# Substitutions in an antibody Fv modelled against ketohydroxyglutarate aldolase

The target was ketohydroxyglutarate aldolase from Arthrobacter, possibly a single domain of it: MNFTVTVQDSHRSEIQDVAERLRARGLEVDRVLEAVGMITGSAPEDRQAELEAVDGVSSVDGEVRFLLPPPDSDIQ

The starting Fv, numbered sequentially along each chain, was: VH: EVQLLESGGGLVQPGGSLRLSCAASGFAFRFNRMSWVRQAPGKGLEWVSAIRGYDGKTYYADSVKGRFTISRDNSKNTLYLQMNSLRAEDTAVYYCAKFEDDSAYWGQGTLVTVSS VL: DIQMTQSPSSLSASVGDRVTITCRASQSIRDYLNWYQQKPGKAPKLLIYAASTLLSGVPSRFSGSGSGTDFTLTISSLQPEDFATYYCQQNPNKEPLTFGQGTKVEIK

A model of the two together, with the target as the first chain:
């Protein structure tokens, strides 16, 4: 499963340290986006809670494969 | 702010050796991938070498394999390029670079001239 | 090693022209491609990453497209400050790191 990890602002200048902590928890890092404070990668779905617990992580979001808006949107 | 400052360039004879240094500041150096890129006068950019941060794995362009060695000293926040068996075609400005997926930082470069 | 081939090697253009530069990788690199601008006496400046994503502060007249092996940098209306040499680069976080040979954009 692909994850997008948002790094805490306080840790952005050490984003590679955060990436290393995520690797130790099983994240296969794909991109380290220093300018926007994000790390992307893949791991088993059941790892999400462990990744969220990593020091320097603000949030972890799973990959959204479809770009279409939810069907509840009625723009009449 | 990220700062990279190369030093150690100069004039050297063919077959000689030279060590370049790159002093880094403004980021947590230890786990950052660091690279050397060179540009011969009037020519394009040529990647030379990289050292990966998390496992220290090194990579070299075919043109420099066996002659150049990249290394780092994390206690000094310094990247090195040891250049041995220098040839005239190694004449270039050598840049130290920090590449991320969405950003790139370069030093000012240091000139290496290989000439008899 | 992955070879990056740019075309053309140089071009002459006037202010206001649409400029197109192509880059071909010798094997698929997905969207792991960056574009740089370099002016004389300066280090290169990153314009575009992930084939098509502009860095903050890069003018919207710059655009990138492509994936796999064929990539394009477009300047929709050339400005005086855009006369420079442009390089494509395979994403530096995937080995090997390689640059195209460059495209010099000159004033006509």
């Amino acid at each position: 499963m692909n994850f997008t990890v948002t790094v805490q602002d306080s840790h952005r200048s050490e984003i590679q340290d955060v990436a290393e902590r995520l690797r130790a928890r099983g994240l296969e890092v794909d991109r380290v986006l220093e300018a926007v404070g994000m790390i992307t990668g893949s791991a088993p779905e059941d790892r999400q809670a462990e990744l969220e617990a990593v020091d320097g992580v603000s949030s972890v979001d799973g990959e959204v494969r479809f770009l279409l808006p939810p069907p509840d949107s009625d723009i009449q | 702010e990220v700062q990279l400052l190369e030093s150690g360039g100069g004039l050297v004879q063919p077959g000689g050796s030279l060590r370049l240094s790159c002093a880094a500041s403004g980021f947590a150096f230890r786990f950052n991938r660091m690279s050397w890129v060179r540009q011969a006068p009037g020519k394009g950019l040529e990647w030379v070498s990289a050292i990966r941060g998390y496992d220290g794995k090194t990579y070299y362009a075919d043109s420099v394999k066996g002659r150049f060695t990249i290394s780092r000293d994390n206690s000094k926040n310094t990247l090195y390029l040891q250049m041995n068996s220098l040839r005239a075609e190694d004449t270039a400005v050598y840049y130290c670079a920090k590449f991320e997926d969405d950003s790139a930082y370069w030093g000012q470069g240091t000139l290496v001239t290989v000439s008899s | 090693d992955i070879q990056m081939t740019q075309s053309p090697s140089s071009l002459s253009a006037s202010v206001g022209d649409r400029v197109t530069i192509t880059c071909r990788a010798s094997q698929s690199i997905r969207d792991y491609l960056n574009w740089y601008q370099q002016k004389p006496g300066k280090a290169p400046k990153l314009l575009i990453y992930a084939a098509s994503t502009l860095l903050s502060g890069v003018p919207s007249r710059f655009s990138g497209s492509g994936s796999g092996t064929d990539f394009t940098l477009t300047i929709s209306s050339l400005q005086p400050e855009d006369f420079a040499t442009y390089y494509c680069q395979q994403n530096p976080n995937k080995e090997p790191l390689t640059f195209g040979q460059g495209t010099k954009v000159e004033i006509k």

All structures and binding effects described here were computed, and none was measured.

Round 1. The VH D101N variant was predicted to lose much of its affinity. In the parent, this CDR-H3 aspartate lay against target R31 and hydrogen-bonded to the backbone of target V32, partly through its own backbone. The variant could not be placed reliably on the target. Asparagine has nearly the shape of aspartate but lacks the charge, so a negative group beside the arginine may have mattered. The parent was kept.

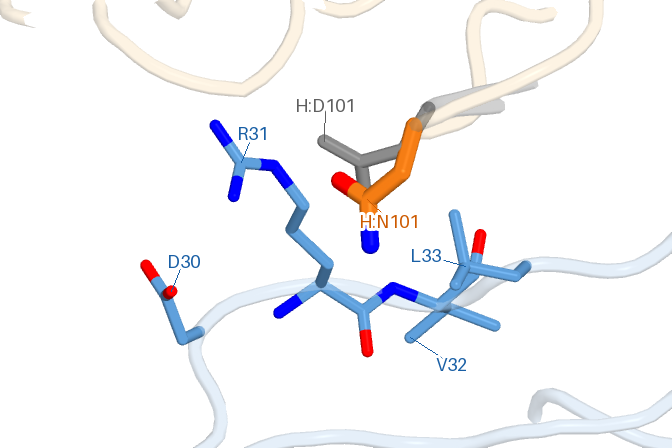
VH D101N near target D30, R31, V32 and L33, with the variant laid onto the parent's pose (old side chain gray, new one orange, target residues blue). Here and below, any dashes link polar atoms that lie close in one sampled model; the text counts only contacts that most of the models share.

Round 2. Relative to the parent, VL Y49Q made little difference to the predicted association. The framework tyrosine had rested on target L33, whereas glutamine only grazed target R31 and L33. An aromatic ring suits a leucine neighbour, but this contact apparently contributed little. The substitution was not carried forward.

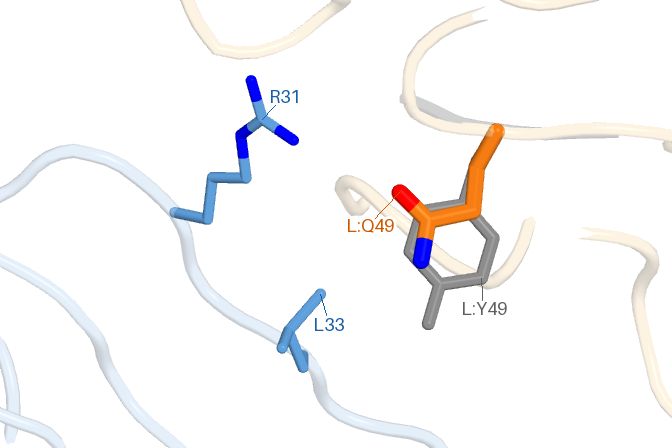
VL Y49Q near target R31 and L33, with the old binder laid onto the new pose.

Round 3. Carrying VH Y105S, the modelled complex appeared about as stable as the parent. This CDR-H3 tyrosine had only brushed target E34, and serine made no lasting contact. That a large ring could go with so little effect suggested a peripheral position. The tyrosine stayed.

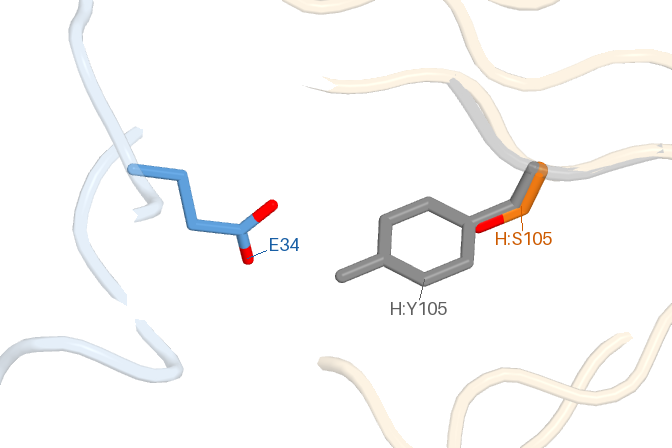
VH Y105S near target E34.

Round 4. After VH N32Y and VH K98N, the binder was predicted to hold the target far more loosely than the parent did. VH N32 in CDR-H1 had sat against Q16 of the target helix, and VH K98 in CDR-H3 had formed a salt bridge with target E34. No dependable pose emerged for the variant. Tyrosine may have crowded the helix, and asparagine could not supply the lysine's positive charge, but the two effects could not be separated. Both substitutions were dropped.

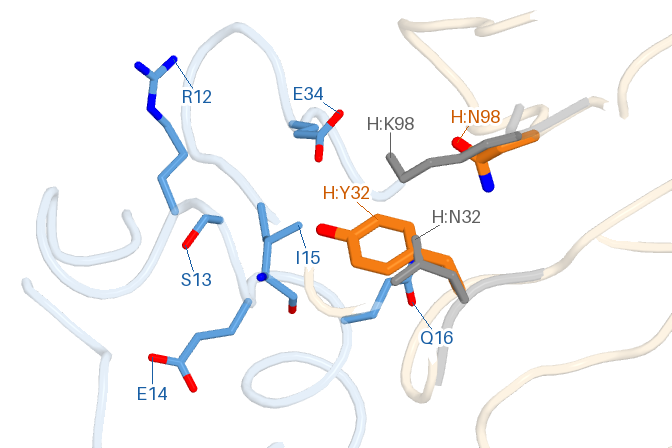
VH N32Y and VH K98N near target R12, S13, E14, I15, Q16 and E34, with the variant laid onto the parent's pose.

Round 5. With VH A28S and VH Y54R, predicted binding improved over the parent. In CDR-H1, serine kept the alanine's backbone hydrogen bond to target S13 and its contact with target E14, and added a hydrogen bond to target D17. A small hydroxyl is a natural partner for such a carboxylate. In CDR-H2, tyrosine had leaned on target R23, while arginine lay along both target E20 and R23, close to an opposite charge but also to a like one. Either substitution could have supplied the gain, and the double variant became the parent.

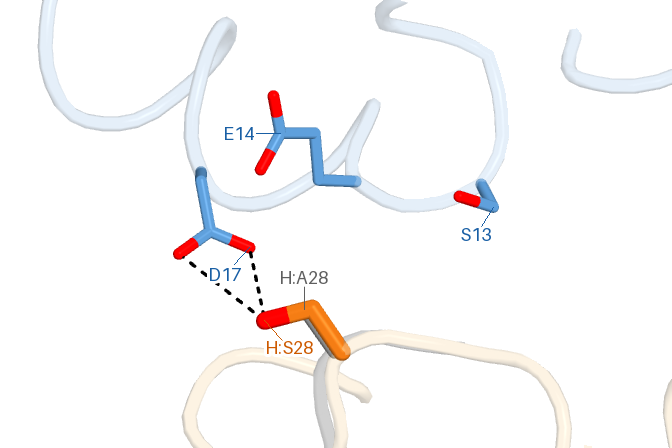
VH A28S near target S13, E14 and D17, with the old binder laid onto the new pose.

Round 6. The VH D102Y variant suffered a large loss of predicted affinity. This CDR-H3 aspartate had nestled against target L33 and A35 and hydrogen-bonded to the backbone of target E34, A35 and V36. With tyrosine, the binder had no trustworthy placement. A compact carboxylate can accept hydrogen bonds from neighbouring backbone amides in a loop, an arrangement that a bulky ring probably could not reproduce. The aspartate was retained.

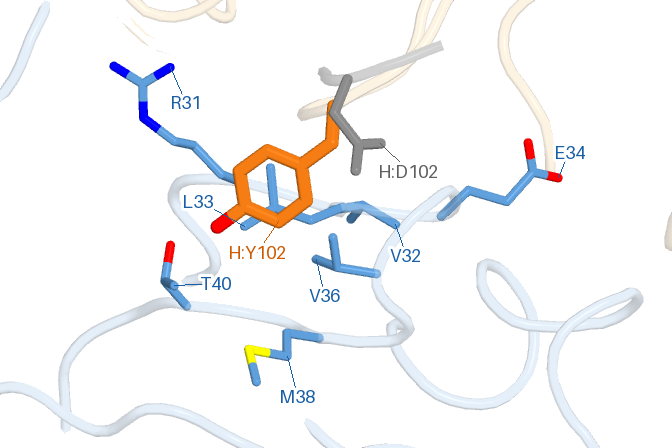
VH D102Y near target R31, V32, L33, E34, V36, M38 and T40, with the variant laid onto the parent's pose.

Round 7. Compared with the parent, VH F27V weakened the computed association. The CDR-H1 phenylalanine had made only glancing contact with target S13, and valine made none that persisted. More tellingly, the adjacent VH S28 lost its hold on target S13, E14 and D17. The ring probably supported the shape of the loop, which shows how a residue can matter while hardly meeting the target. The parent stood.

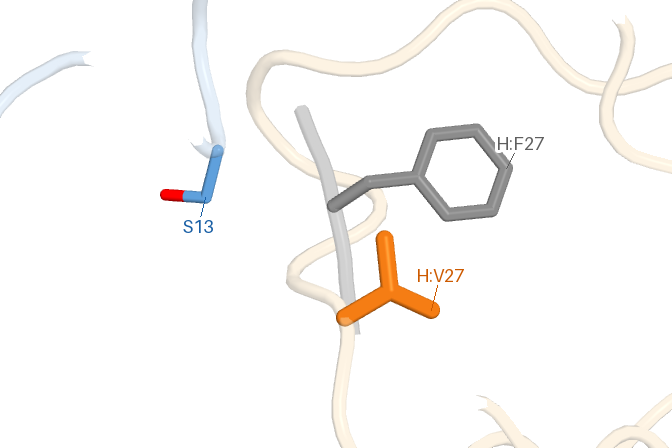
VH F27V near target S13.

Round 8. With VH R30M and VH D101G in place, the predicted complex looked far less stable than the parent. VH R30 in CDR-H1 had formed a salt bridge with target D17, which neutral methionine cannot do. VH D101 had contacted target R31 and V32 and bonded to the latter's backbone, and glycine removed its side chain altogether. The variant's position on the target was left uncertain. Given round 1, losing the aspartate might have been enough, so the cost of VH R30M remained unknown. Neither substitution was kept.

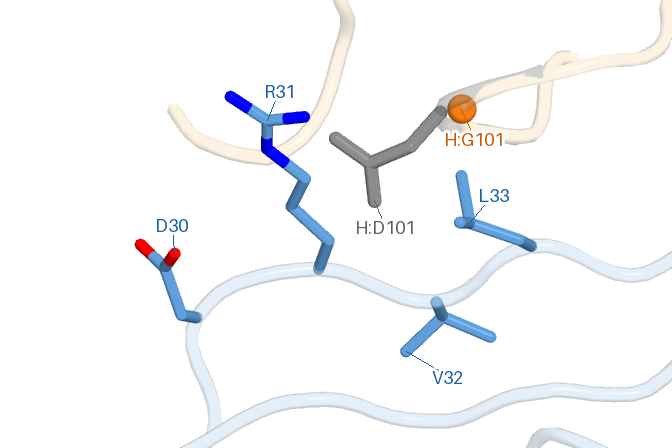
VH D101G near target D30, R31, V32 and L33.

Round 9. After VH S28T and VH R54Q, the binder's expected grip was much looser than the parent's. Serine had engaged target S13, E14 and D17, and arginine had lain along target E20 and R23, but the variant yielded no reliable pose. Threonine keeps the hydroxyl and adds a methyl branch that may have fitted poorly, while glutamine gives up length and charge beside target E20. The loss could not be assigned to either one, and the parent was unchanged.

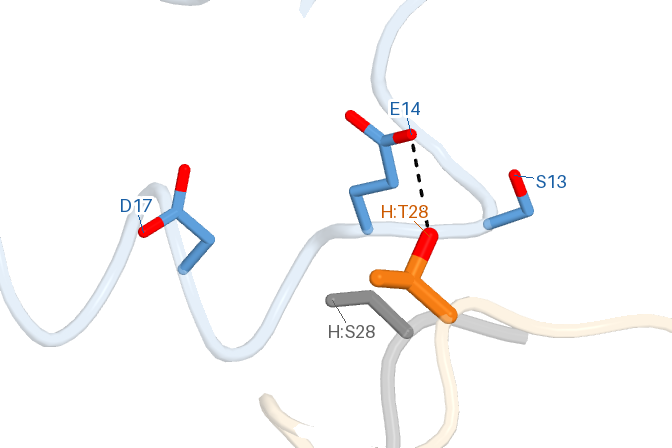
VH S28T near target S13, E14 and D17.

Round 10. With VL Y32F, modelled binding improved on the parent. The CDR-L1 tyrosine had hydrogen-bonded to target D30 and lain against target R31, and phenylalanine kept only the arginine contact. The contacts alone did not explain the gain. Perhaps the ring did the useful work, and the hydroxyl's bond did not repay the cost of shedding water. This variant became the parent.

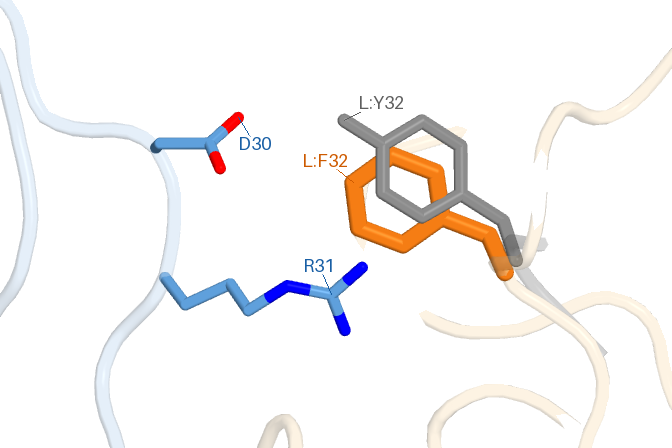
VL Y32F near target D30 and R31, with the old binder laid onto the new pose.

Round 11. The variant combining VH E100S and VL T53Y gained predicted affinity. The CDR-H3 glutamate had hydrogen-bonded to target Q16 but had also held its negative charge close to target E34. Serine gave up that bond and stayed against target E34, presumably without the repulsion. In CDR-L2, threonine had made no consistent contact, whereas tyrosine reached L68 and P71 in a target loop, both good nonpolar partners for a ring. Meanwhile VL Y49 lost its contact with target L33. Neither substitution was tested alone, and both passed into the new parent.

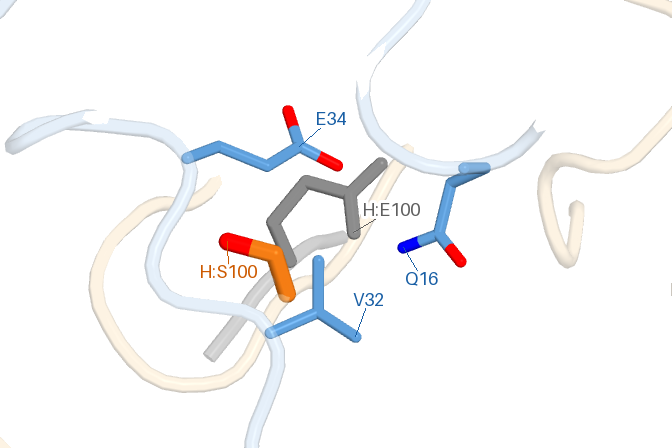
VH E100S near target Q16, V32 and E34.

Round 12. Relative to the parent, VL Y53F left the predicted association essentially unaltered. Phenylalanine did not maintain the tyrosine's contacts with target L68 and P71, so those contacts may have been worth little. That hinted at a role for VH E100S in the previous gain, without proving one. The tyrosine was kept.

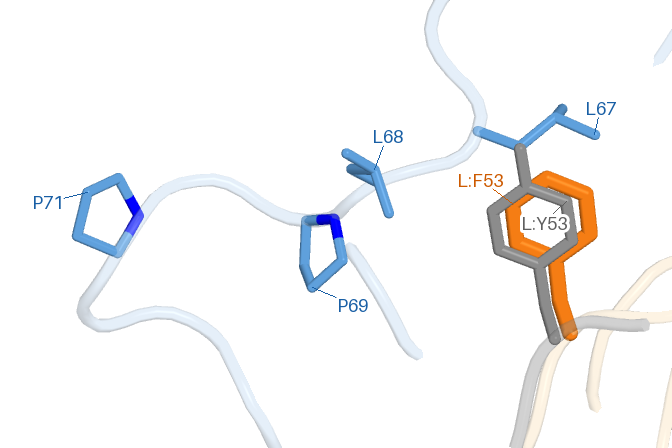
VL Y53F near target L67, L68, P69 and P71.

Round 13. Carrying VL L54F, the complex appeared roughly as stable as the parent in the model. The CDR-L2 leucine had skimmed target P71 and D72, and phenylalanine found no regular partner. Extra hydrophobic bulk seemed to offer nothing at this edge of the site, and the substitution was set aside.

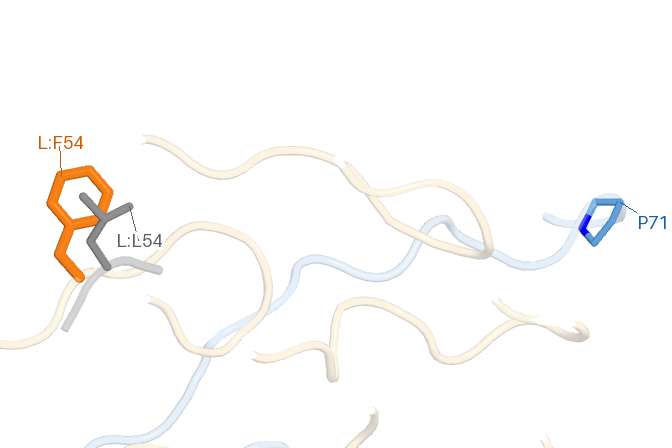
VL L54F near target P71.

Round 14. After VH G26V, the binder was expected to hold on more loosely than the parent. The CDR-H1 glycine had just reached target S13, and valine did not stay in contact. As in round 7, VH S28 lost its interactions with target S13, E14 and D17, although VH R54 picked up a contact with target R23. Glycine can adopt backbone angles that strain a branched residue, so valine probably distorted the loop. The glycine stayed.

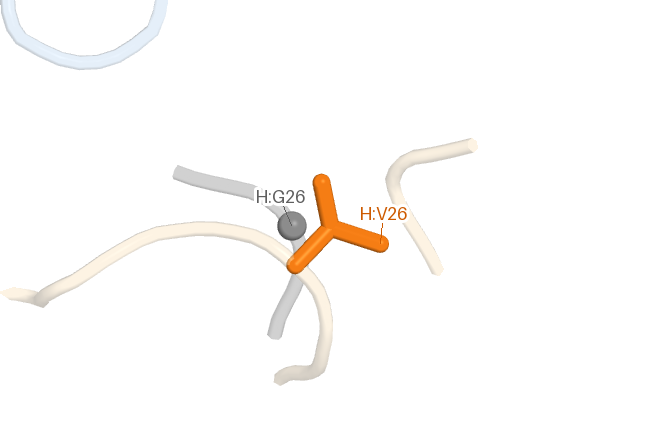
VH G26V, with no target residue close enough to be drawn.

Round 15. With VH D101Q and VL R30H, predicted binding deteriorated sharply against the parent. Glutamine preserved the aspartate's contact with target R31 and its hydrogen bond to the target V32 backbone, but not its charge. In CDR-L1, arginine had formed a salt bridge with target D30 while sitting near the like-charged target R31, and histidine only brushed target R31 and P69. The pose shifted, and VH R54 gained contact with target R23. Either lost charge could have contributed, and neither substitution was adopted.

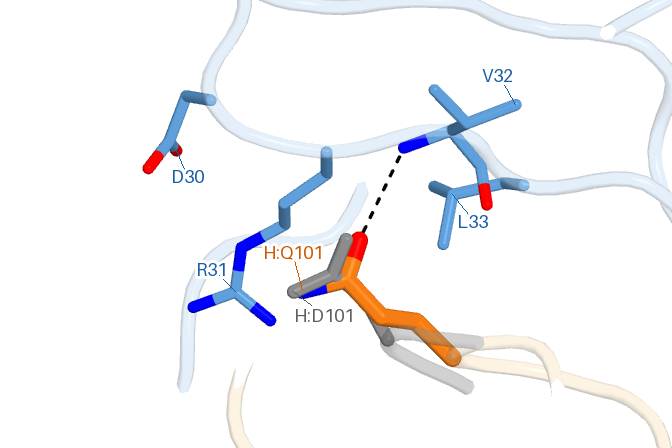
VH D101Q near target D30, R31, V32 and L33.

The best design overall was the parent from round 11, which carried VH A28S, Y54R and E100S with VL Y32F and T53Y. It was predicted to bind far better than the starting Fv, with moderate confidence in the modelled interface.

Its sequence was: VH: EVQLLESGGGLVQPGGSLRLSCAASGFSFRFNRMSWVRQAPGKGLEWVSAIRGRDGKTYYADSVKGRFTISRDNSKNTLYLQMNSLRAEDTAVYYCAKFSDDSAYWGQGTLVTVSS VL: DIQMTQSPSSLSASVGDRVTITCRASQSIRDFLNWYQQKPGKAPKLLIYAASYLLSGVPSRFSGSGSGTDFTLTISSLQPEDFATYYCQQNPNKEPLTFGQGTKVEIK

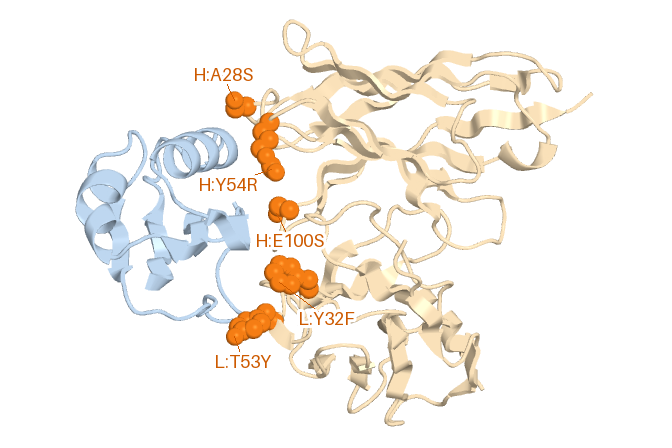
The whole final complex, with the target pale blue, the binder pale orange and the side chains that differ from the start shown as orange spheres.

The predictions favored an interface anchored by CDR-H3 on the target's strand and following loop, from R31 to A35. Aspartate was preferred at VH 101, beside target R31, and at VH 102, against the loop backbone. Around target E34, the favored design had a positive lysine at VH 98 and a small neutral serine at VH 100. Target D30 and R31 were met by complementary charges from VL R30 and D31, and by a ring at VL 32, where phenylalanine outperformed tyrosine.

On the target's helical side, the models favored a small hydroxyl at VH 28 for target D17, with VH F31 and N32 against the helix and VH R54 along target E20. The preferences at VH 28, 32, 54, 98 and 100 and at VL 30 rested on paired substitutions, and VH F31 and VL D31 were never varied, so these were less certain. The substitutions tried singly at VH 105 and VL 49, 53 and 54 mattered little. Above all, the predictions argued against neutralizing VH D101, putting a bulky ring at VH 102, or placing valine at VH 26 or 27, where glycine and phenylalanine appeared to hold CDR-H1 in position.